The target is an ACT domain-containing protein from Tumebacillus.

Target sequence: MTHALFICCSNPVQILGPVAMSLTQEGLSMDAMTISQREELAELHLSVTGDEDAVERFRKQLQDVRGVQLATNLSTDEQGWFISSQINEVYA

Starting binder: NGLEVEIGPDSIRFRLVMEVDDEKLTKEEVLLLTAIFLDTVKDLFERAMEVLGGPPDILDITSIKDGKRRIADVTLIKKNKKKNN

Predicted complex (target, then binder):
């Protein structure tokens, strides 16, 4: 089951370690990632595949990382929103 | 596995490719290689900042899995504050 996650943070590269650790701990496959930063705030989009409960634990873990202002699962918050289509276009 | 780097006057771009064959590897091995991949991107980004002389004004990272390979494309742009050239 594929989930689209959105993370807003101040130092996106510093969270790559925590992301890798949490993916490993929860057994989640990372299908795609995009990071876009223009000034102080960065938008990180992750496409992950795995168990729904594991994804929720992953999201909560990221919310607790220093510098993360928001970690949300767009697949459960806004079911009709097309953020995943933008991520998919970037990887092509 | 490979690394391509392009260094410009105000920018650095790199592409990192790592082979991750899910059909030949265990789930634990795939997760470990993914973690190594992300850590390598982080390390390369930090080195790129040193070359540019500080944190970038624009950062774009795109990472996908393309078949048996994981690819990351990273672009750092540091807009000059005053022209030196």
């Amino acid at each position: 089951m594929t989930h689209a996650l959105f993370i807003c943070c101040s130092n996106p590269v510093q969270i790559l370690g925590p992301v890798a650790m949490s993916l490993t701990q929860e057994g989640l496959s990372m299908d795609a990632m995009t990071i876009s930063q223009r000034e102080e705030l960065a938008e990180l989009h992750l496409s992950v595949t795995g168990d729904e409960d594991a994804v929720e634990r992953f999201r909560k873990q990221l919310q607790d990382v220093r510098g993360v202002q928001l970690a949300t699962n767009l697949s459960t918050d806004e079911q009709g929103w097309f953020i995943s289509s933008q991520i998919n276009e970037v990887y092509a | 596995n490979g690394l391509e780097v392009e260094i410009g006057p105000d920018s650095i771009r790199f592409r990192l490719v790592m082979e991750v064959d899910d059909e030949k590897l265990t789930k634990e091995e795939v997760l470990l290689l993914t973690a190594i991949f992300l850590d390598t991107v982080k390390d390369l980004f930090e080195r790129a900042m040193e070359v540019l002389g500080g944190p970038p004004d624009i950062l774009d990272i795109t990472s996908i899995k393309d078949g048996k390979r994981r690819i990351a494309d990273v672009t750092l742009i540091k807009k000059n504050k005053k022209k030196n050239n």

All structures and effects on binding here are a model's computed estimates, not measurements.

## Variant 1

Problem: Does L31K make the binder hold more strongly than the starting design, our first reference?

Solution: No, predicted binding weakens greatly. L31, in the binder's first helix, packs against target T24 and G27. Lysine leaves T24 and hydrogen-bonds to the G27 backbone, while binder K27 loses its hold there. A charged side chain seems a poor substitute for leucine, so L31 stays.

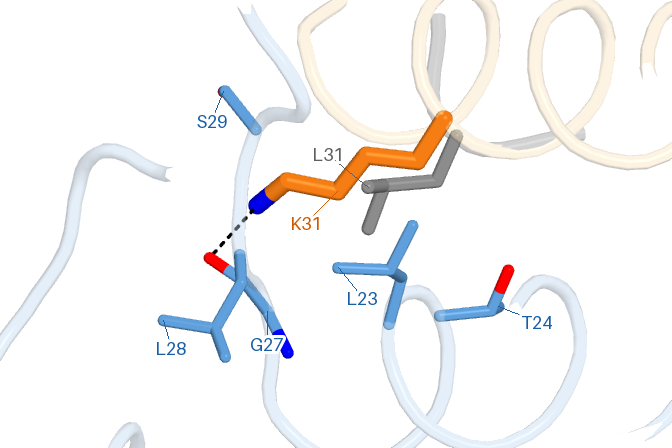
L31K near target T24 and G27, with the old side chain gray, the new one orange and target residues blue. These views use one predicted model apiece and draw its polar contacts as dashes; the text follows the consensus of the predictions, so the two can differ.

## Variant 2

Problem: Consider L38V with I64W. Are they worth making?

Solution: Probably not; binding is predicted to fall. In the helix, valine keeps leucine's contacts with target A20 and M30 but trades M33 for L16. Binder position 64 only grazes the target either way, and binder K27 lets go of target G27. We cannot tell which mutation is responsible, and neither is kept.

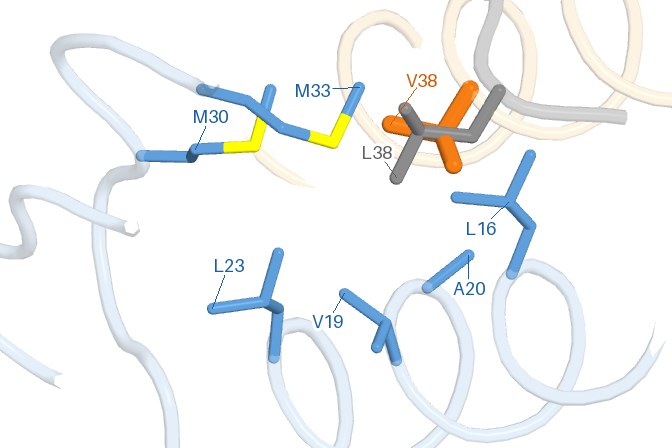
L38V among target L16, A20, M30 and M33.

## Variant 3

Problem: Does binding get worse or better with K65A?

Solution: Better, the model suggests. Position 65, in the binder's third strand, pairs with target D31 through the backbone, which alanine does equally well. Binder R70 loses its contacts with target M30, so the contacts do not explain the gain. This variant becomes the reference.

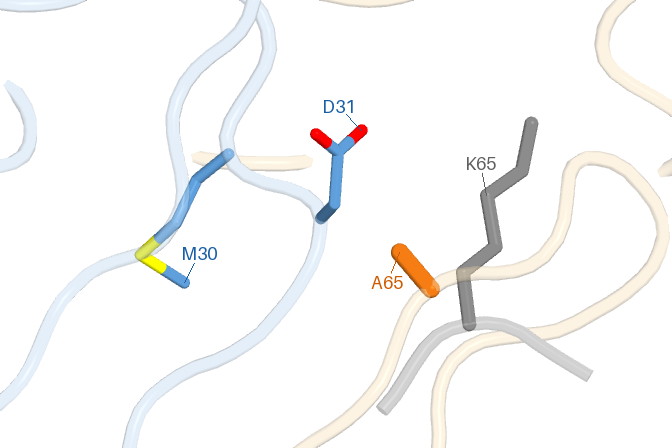
K65A beside target M30 and D31.

## Variant 4

Problem: Relative to the reference, is the variant with F45T and S63A a tighter or a looser binder?

Solution: Tighter, by prediction. Threonine, like phenylalanine, rests on target V13, and alanine preserves serine's backbone bond and packing with target M33. Binder K42 now reaches target L16, and binder E46 reaches V13. Perhaps a smaller residue lets the helix settle, or a methyl group suits methionine better than a hydroxyl. Both mutations enter the reference, their shares unknown.

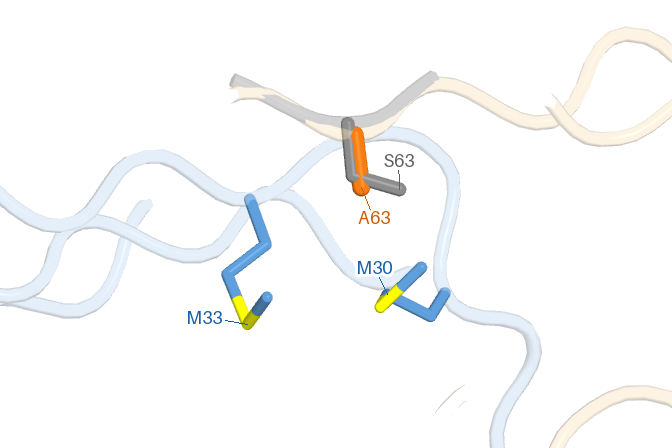
S63A near target M30 and M33.

## Variant 5

Problem: Would the binder bind better or worse after D57E?

Solution: Neither; it is expected to be similar. Both acids barely reach target Q37 and R38. Binder E46 loses a hydrogen bond to target Q14 at no evident cost. We keep D57.

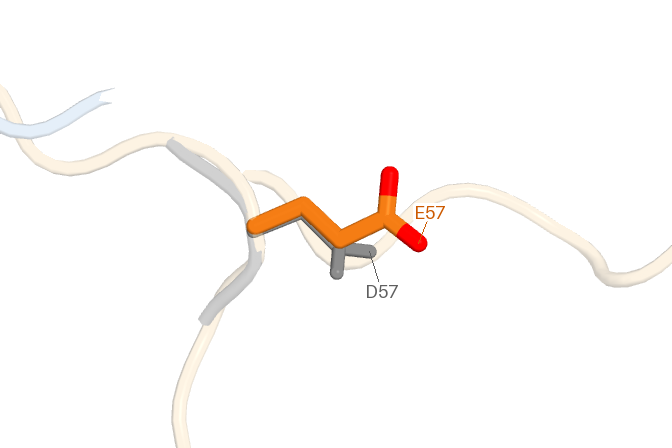
D57E, with no target residue near enough to draw.

## Variant 6

Problem: Does I58V bring stronger binding than the reference?

Solution: No; predicted binding matches it. Both branched side chains lie against target R38, so isoleucine's extra carbon appears dispensable. The reference stands.

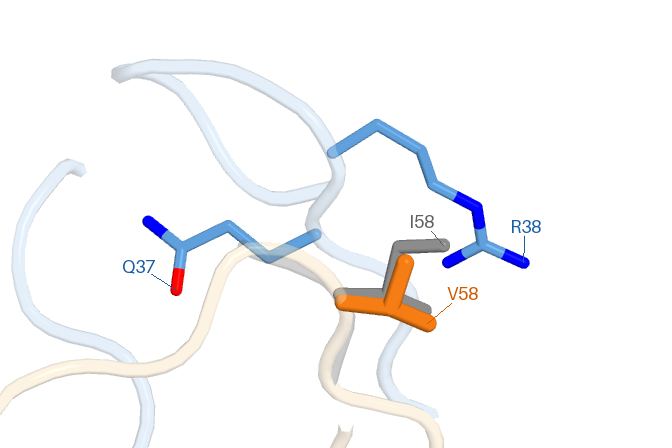
I58V next to target Q37 and R38.

## Variant 7

Problem: Is it worth pairing F37V with I64M?

Solution: Not for binding; no change is expected. Binder F37 only brushes target M30, and valine has no lasting contact. Methionine, like isoleucine, skims target D31 and A32. Both positions look peripheral. Binder L31 also slips off target T24, apparently harmlessly. Neither mutation is adopted.

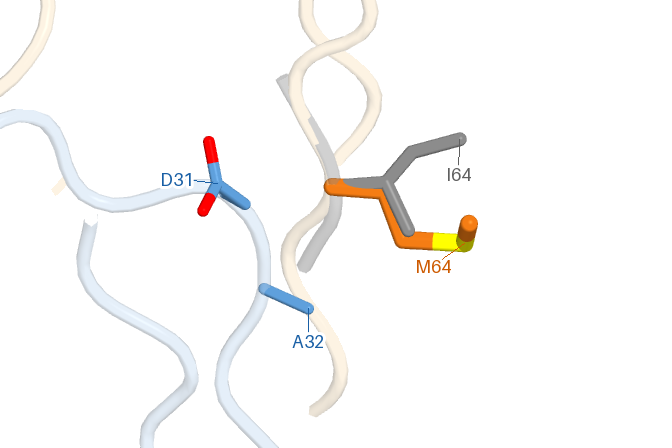
I64M beside target D31 and A32.

## Variant 8

Problem: Do F37L and K42H together make binding worse or better?

Solution: Most likely neither, by prediction. Leucine gives up the faint contact with target M30. Histidine retains lysine's packing on target V13 and L16, though not Q14, suggesting that a full positive charge is unnecessary here. The reference is unchanged.

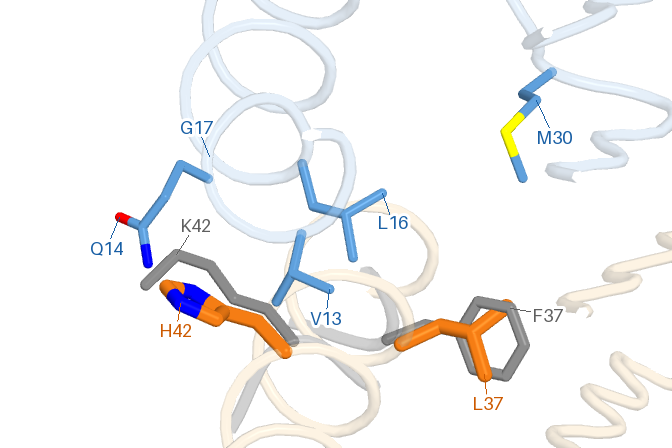
K42H and F37L, with target V13, Q14, L16 and M30.

## Variant 9

Problem: Compared with the reference, does L31S with I61W bind more tightly or more loosely?

Solution: Much more loosely, the model predicts. Serine replaces leucine's packing with a hydrogen bond to target T24. Tryptophan keeps the strand's backbone bond and packing with target I35 and adds L16 and M33, but binder D60 loses target S36 and binder A63 stops packing on M33. The ring may crowd the paired strands, though losing L31 could suffice. Both are dropped.

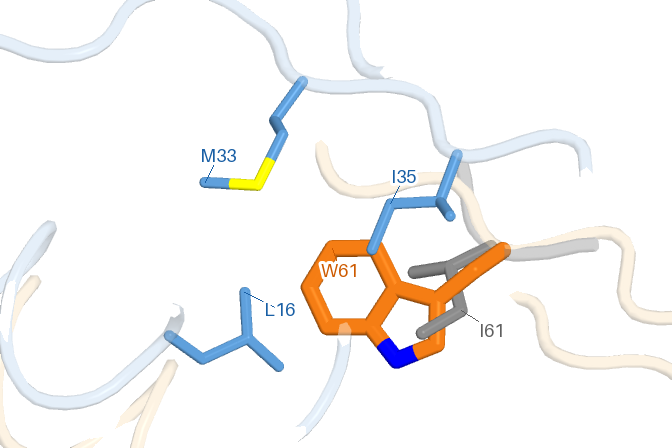
I61W against target L16, M33 and I35.

## Variant 10

Problem: Would binding be better or worse after L38I?

Solution: Neither; it should be similar in the model. Isoleucine holds target A20 and M30 and exchanges M33 for L16, just as valine did. That exchange alone therefore seems not to explain variant 2, where valine's smaller size or I64W may matter. We keep L38.

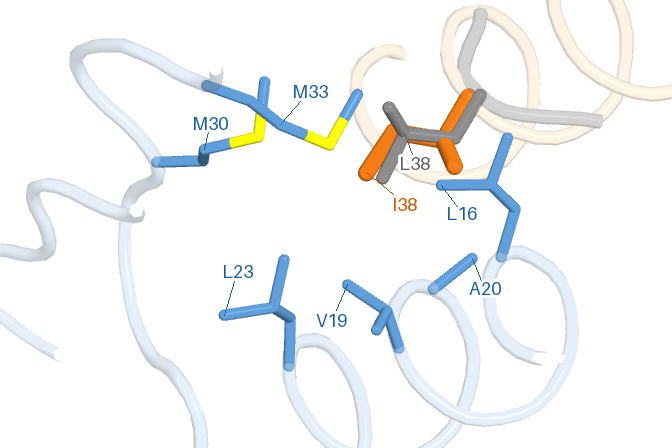
L38I among target L16, A20, M30 and M33.

## Variant 11

Problem: Does combining D57N and L59S strengthen binding over the reference?

Solution: No, computed binding weakens sharply. Asparagine remains at the fringe, and serine keeps the backbone bond to target Q37. In the helix, binder L31 and L38 lose target T24 and M33 respectively, but variant 10 tolerates similar losses. Removing a negative charge near target R38, or a hydrophobic side chain from the strand, may be the cause. Neither mutation is kept.

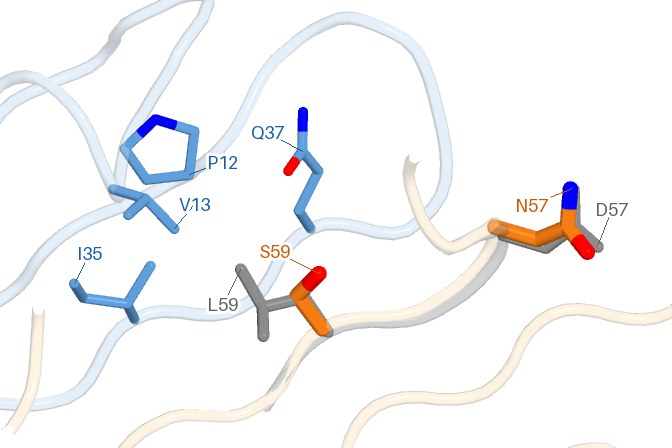
L59S and D57N, with target P12, V13, I35 and Q37.

## Variant 12

Problem: What about V41L with L59M: are they worthwhile?

Solution: Not for binding, which is predicted to hold steady. Binder position 41 still only grazes target L16, and now M33 too. Methionine preserves the backbone bond to target Q37 and adds packing on V13. This fits a preference for a hydrophobic residue at 59, without proving it. The reference remains.

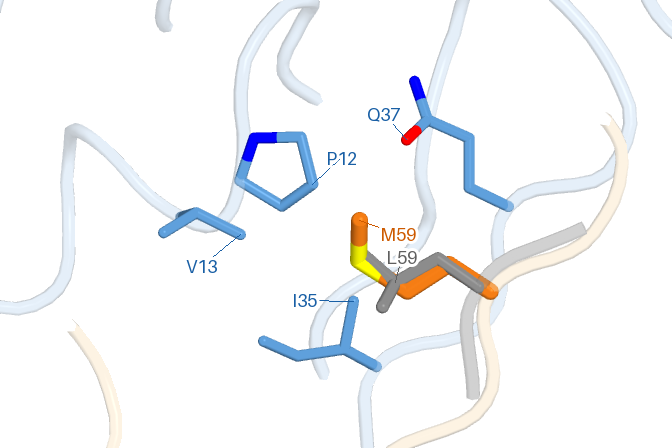
L59M near target V13, I35 and Q37.

## Variant 13

Problem: Does binding get worse or better with L31W and I61Y?

Solution: Far worse, according to the prediction. Tryptophan hardly meets target T24 and loses leucine's packing on G27. Tyrosine keeps target I35 and adds L16, while binder D60 again loses target S36. That loss accompanies both aromatics at 61, hinting at crowding, but each comes with a mutation of L31, so the blame cannot be divided. Both are discarded.

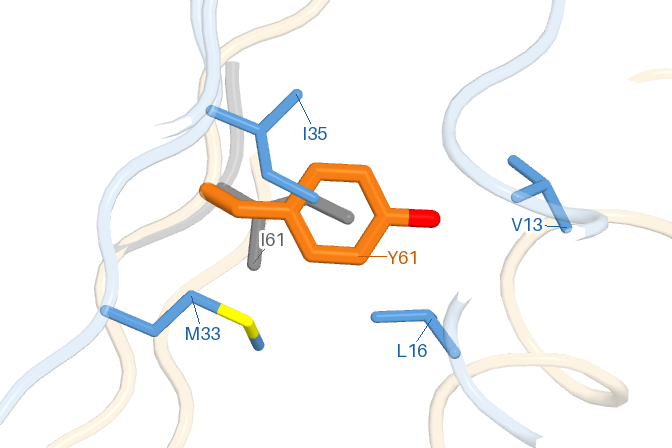
I61Y near target L16, M33 and I35.

## Variant 14

Problem: Is the T45N variant a tighter or a looser binder than the reference?

Solution: Neither; its predicted affinity matches. Asparagine rests on target V13 as threonine does, and binder M49 replaces E46 against that valine. Either compact polar residue seems adequate, and T45 stays.

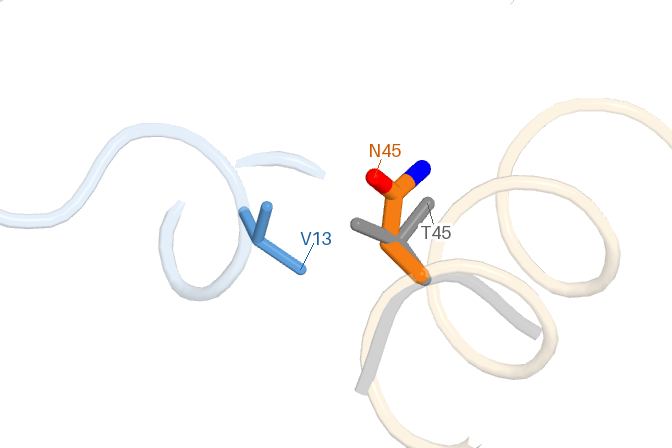
T45N beside target V13.

## Variant 15

Problem: Would the binder do better or worse with D60E?

Solution: Neither; similar binding is expected. Glutamate retains the hydrogen bond to target S36 and the salt bridge to R38, adding packing on S36. The carboxylate seems to work at either length. We keep D60.

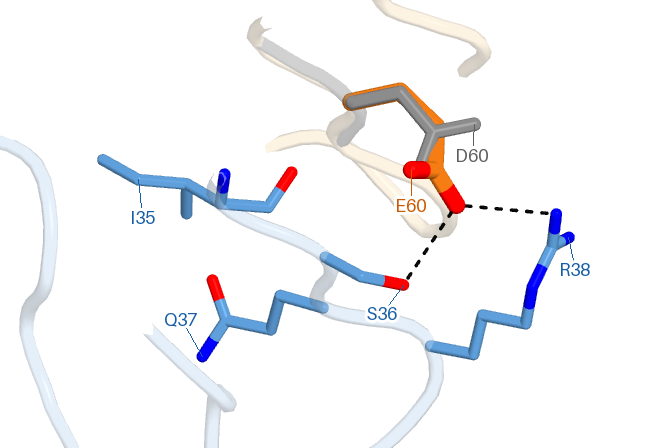
D60E with target S36 and R38.

## Variant 16

Problem: Do T34W and F37M give stronger binding than the reference?

Solution: No, modelled binding weakens. Binder T34 barely meets target L23 and M30, whereas tryptophan packs on M30 and hydrogen-bonds to its backbone. Methionine at 37 loses the faint M30 contact. The added contacts do not explain a decline. Since other replacements of F37 are tolerated, the bulky tryptophan is the likelier cause, though it is not tested alone. Neither is retained.

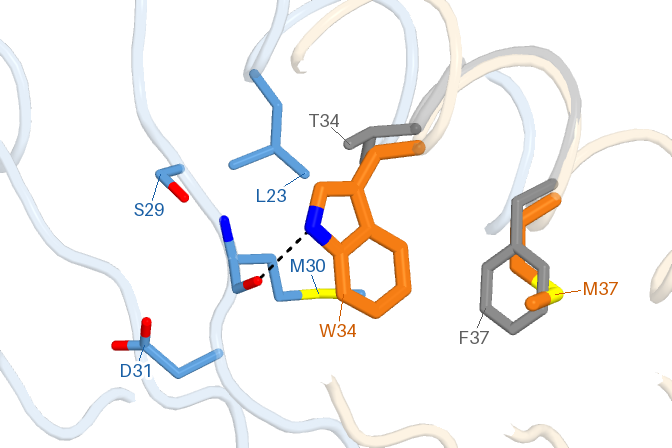
T34W and F37M near target L23 and M30.

## Variant 17

Problem: Is E46K worth making?

Solution: Not for binding; the model expects no change. Lysine still packs on target V13 but lacks glutamate's hydrogen bond to Q14. As in variant 5, that bond appears dispensable. E46 stays.

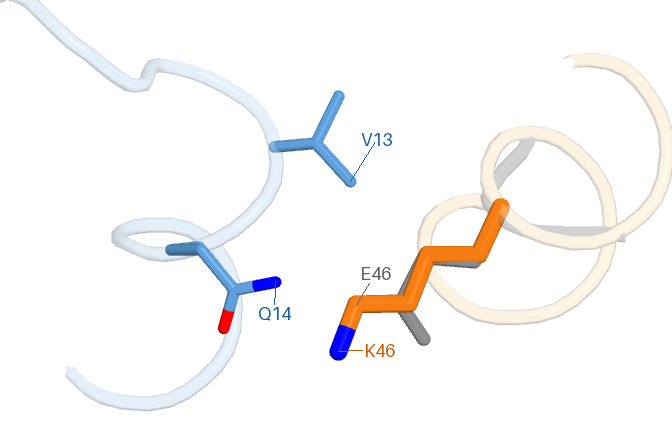
E46K beside target V13 and Q14.

## What this target wants

The best design is variant 4, carrying F45T, S63A and K65A. It is predicted to bind far better than the start, with a confidently modelled interface.

Final binder: NGLEVEIGPDSIRFRLVMEVDDEKLTKEEVLLLTAIFLDTVKDLTERAMEVLGGPPDILDITAIADGKRRIADVTLIKKNKKKNN

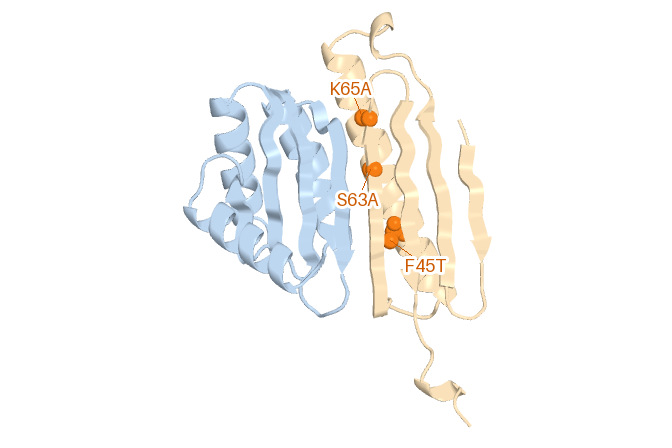
The final complex, with the target pale blue, the binder pale orange and the mutated side chains as orange spheres.

The predictions favor a binder strand whose positions 59, 61, 63 and 65 pair through the backbone with target Q37, I35, M33 and D31. Leucine or methionine suits 59, isoleucine suits 61, and alanine serves at 63 and 65. Facing target R38, either acid works at binder position 60, and isoleucine or valine at 58.

On the binder's helix, they favor leucine at 31 against target G27, and leucine or isoleucine at 38 against target A20 and M30. Around target V13 there is latitude: lysine or histidine at 42, threonine or asparagine at 45, and either charge at 46.

The clearest thing to avoid is lysine at binder position 31. With less certainty, because they come in pairs, the predictions also disfavor serine or tryptophan at 31, aromatics at 61, D57N with L59S, L38V with I64W, and T34W with F37M. Extra contacts from a large ring bring no predicted gain in these variants, while both improvements come with smaller side chains.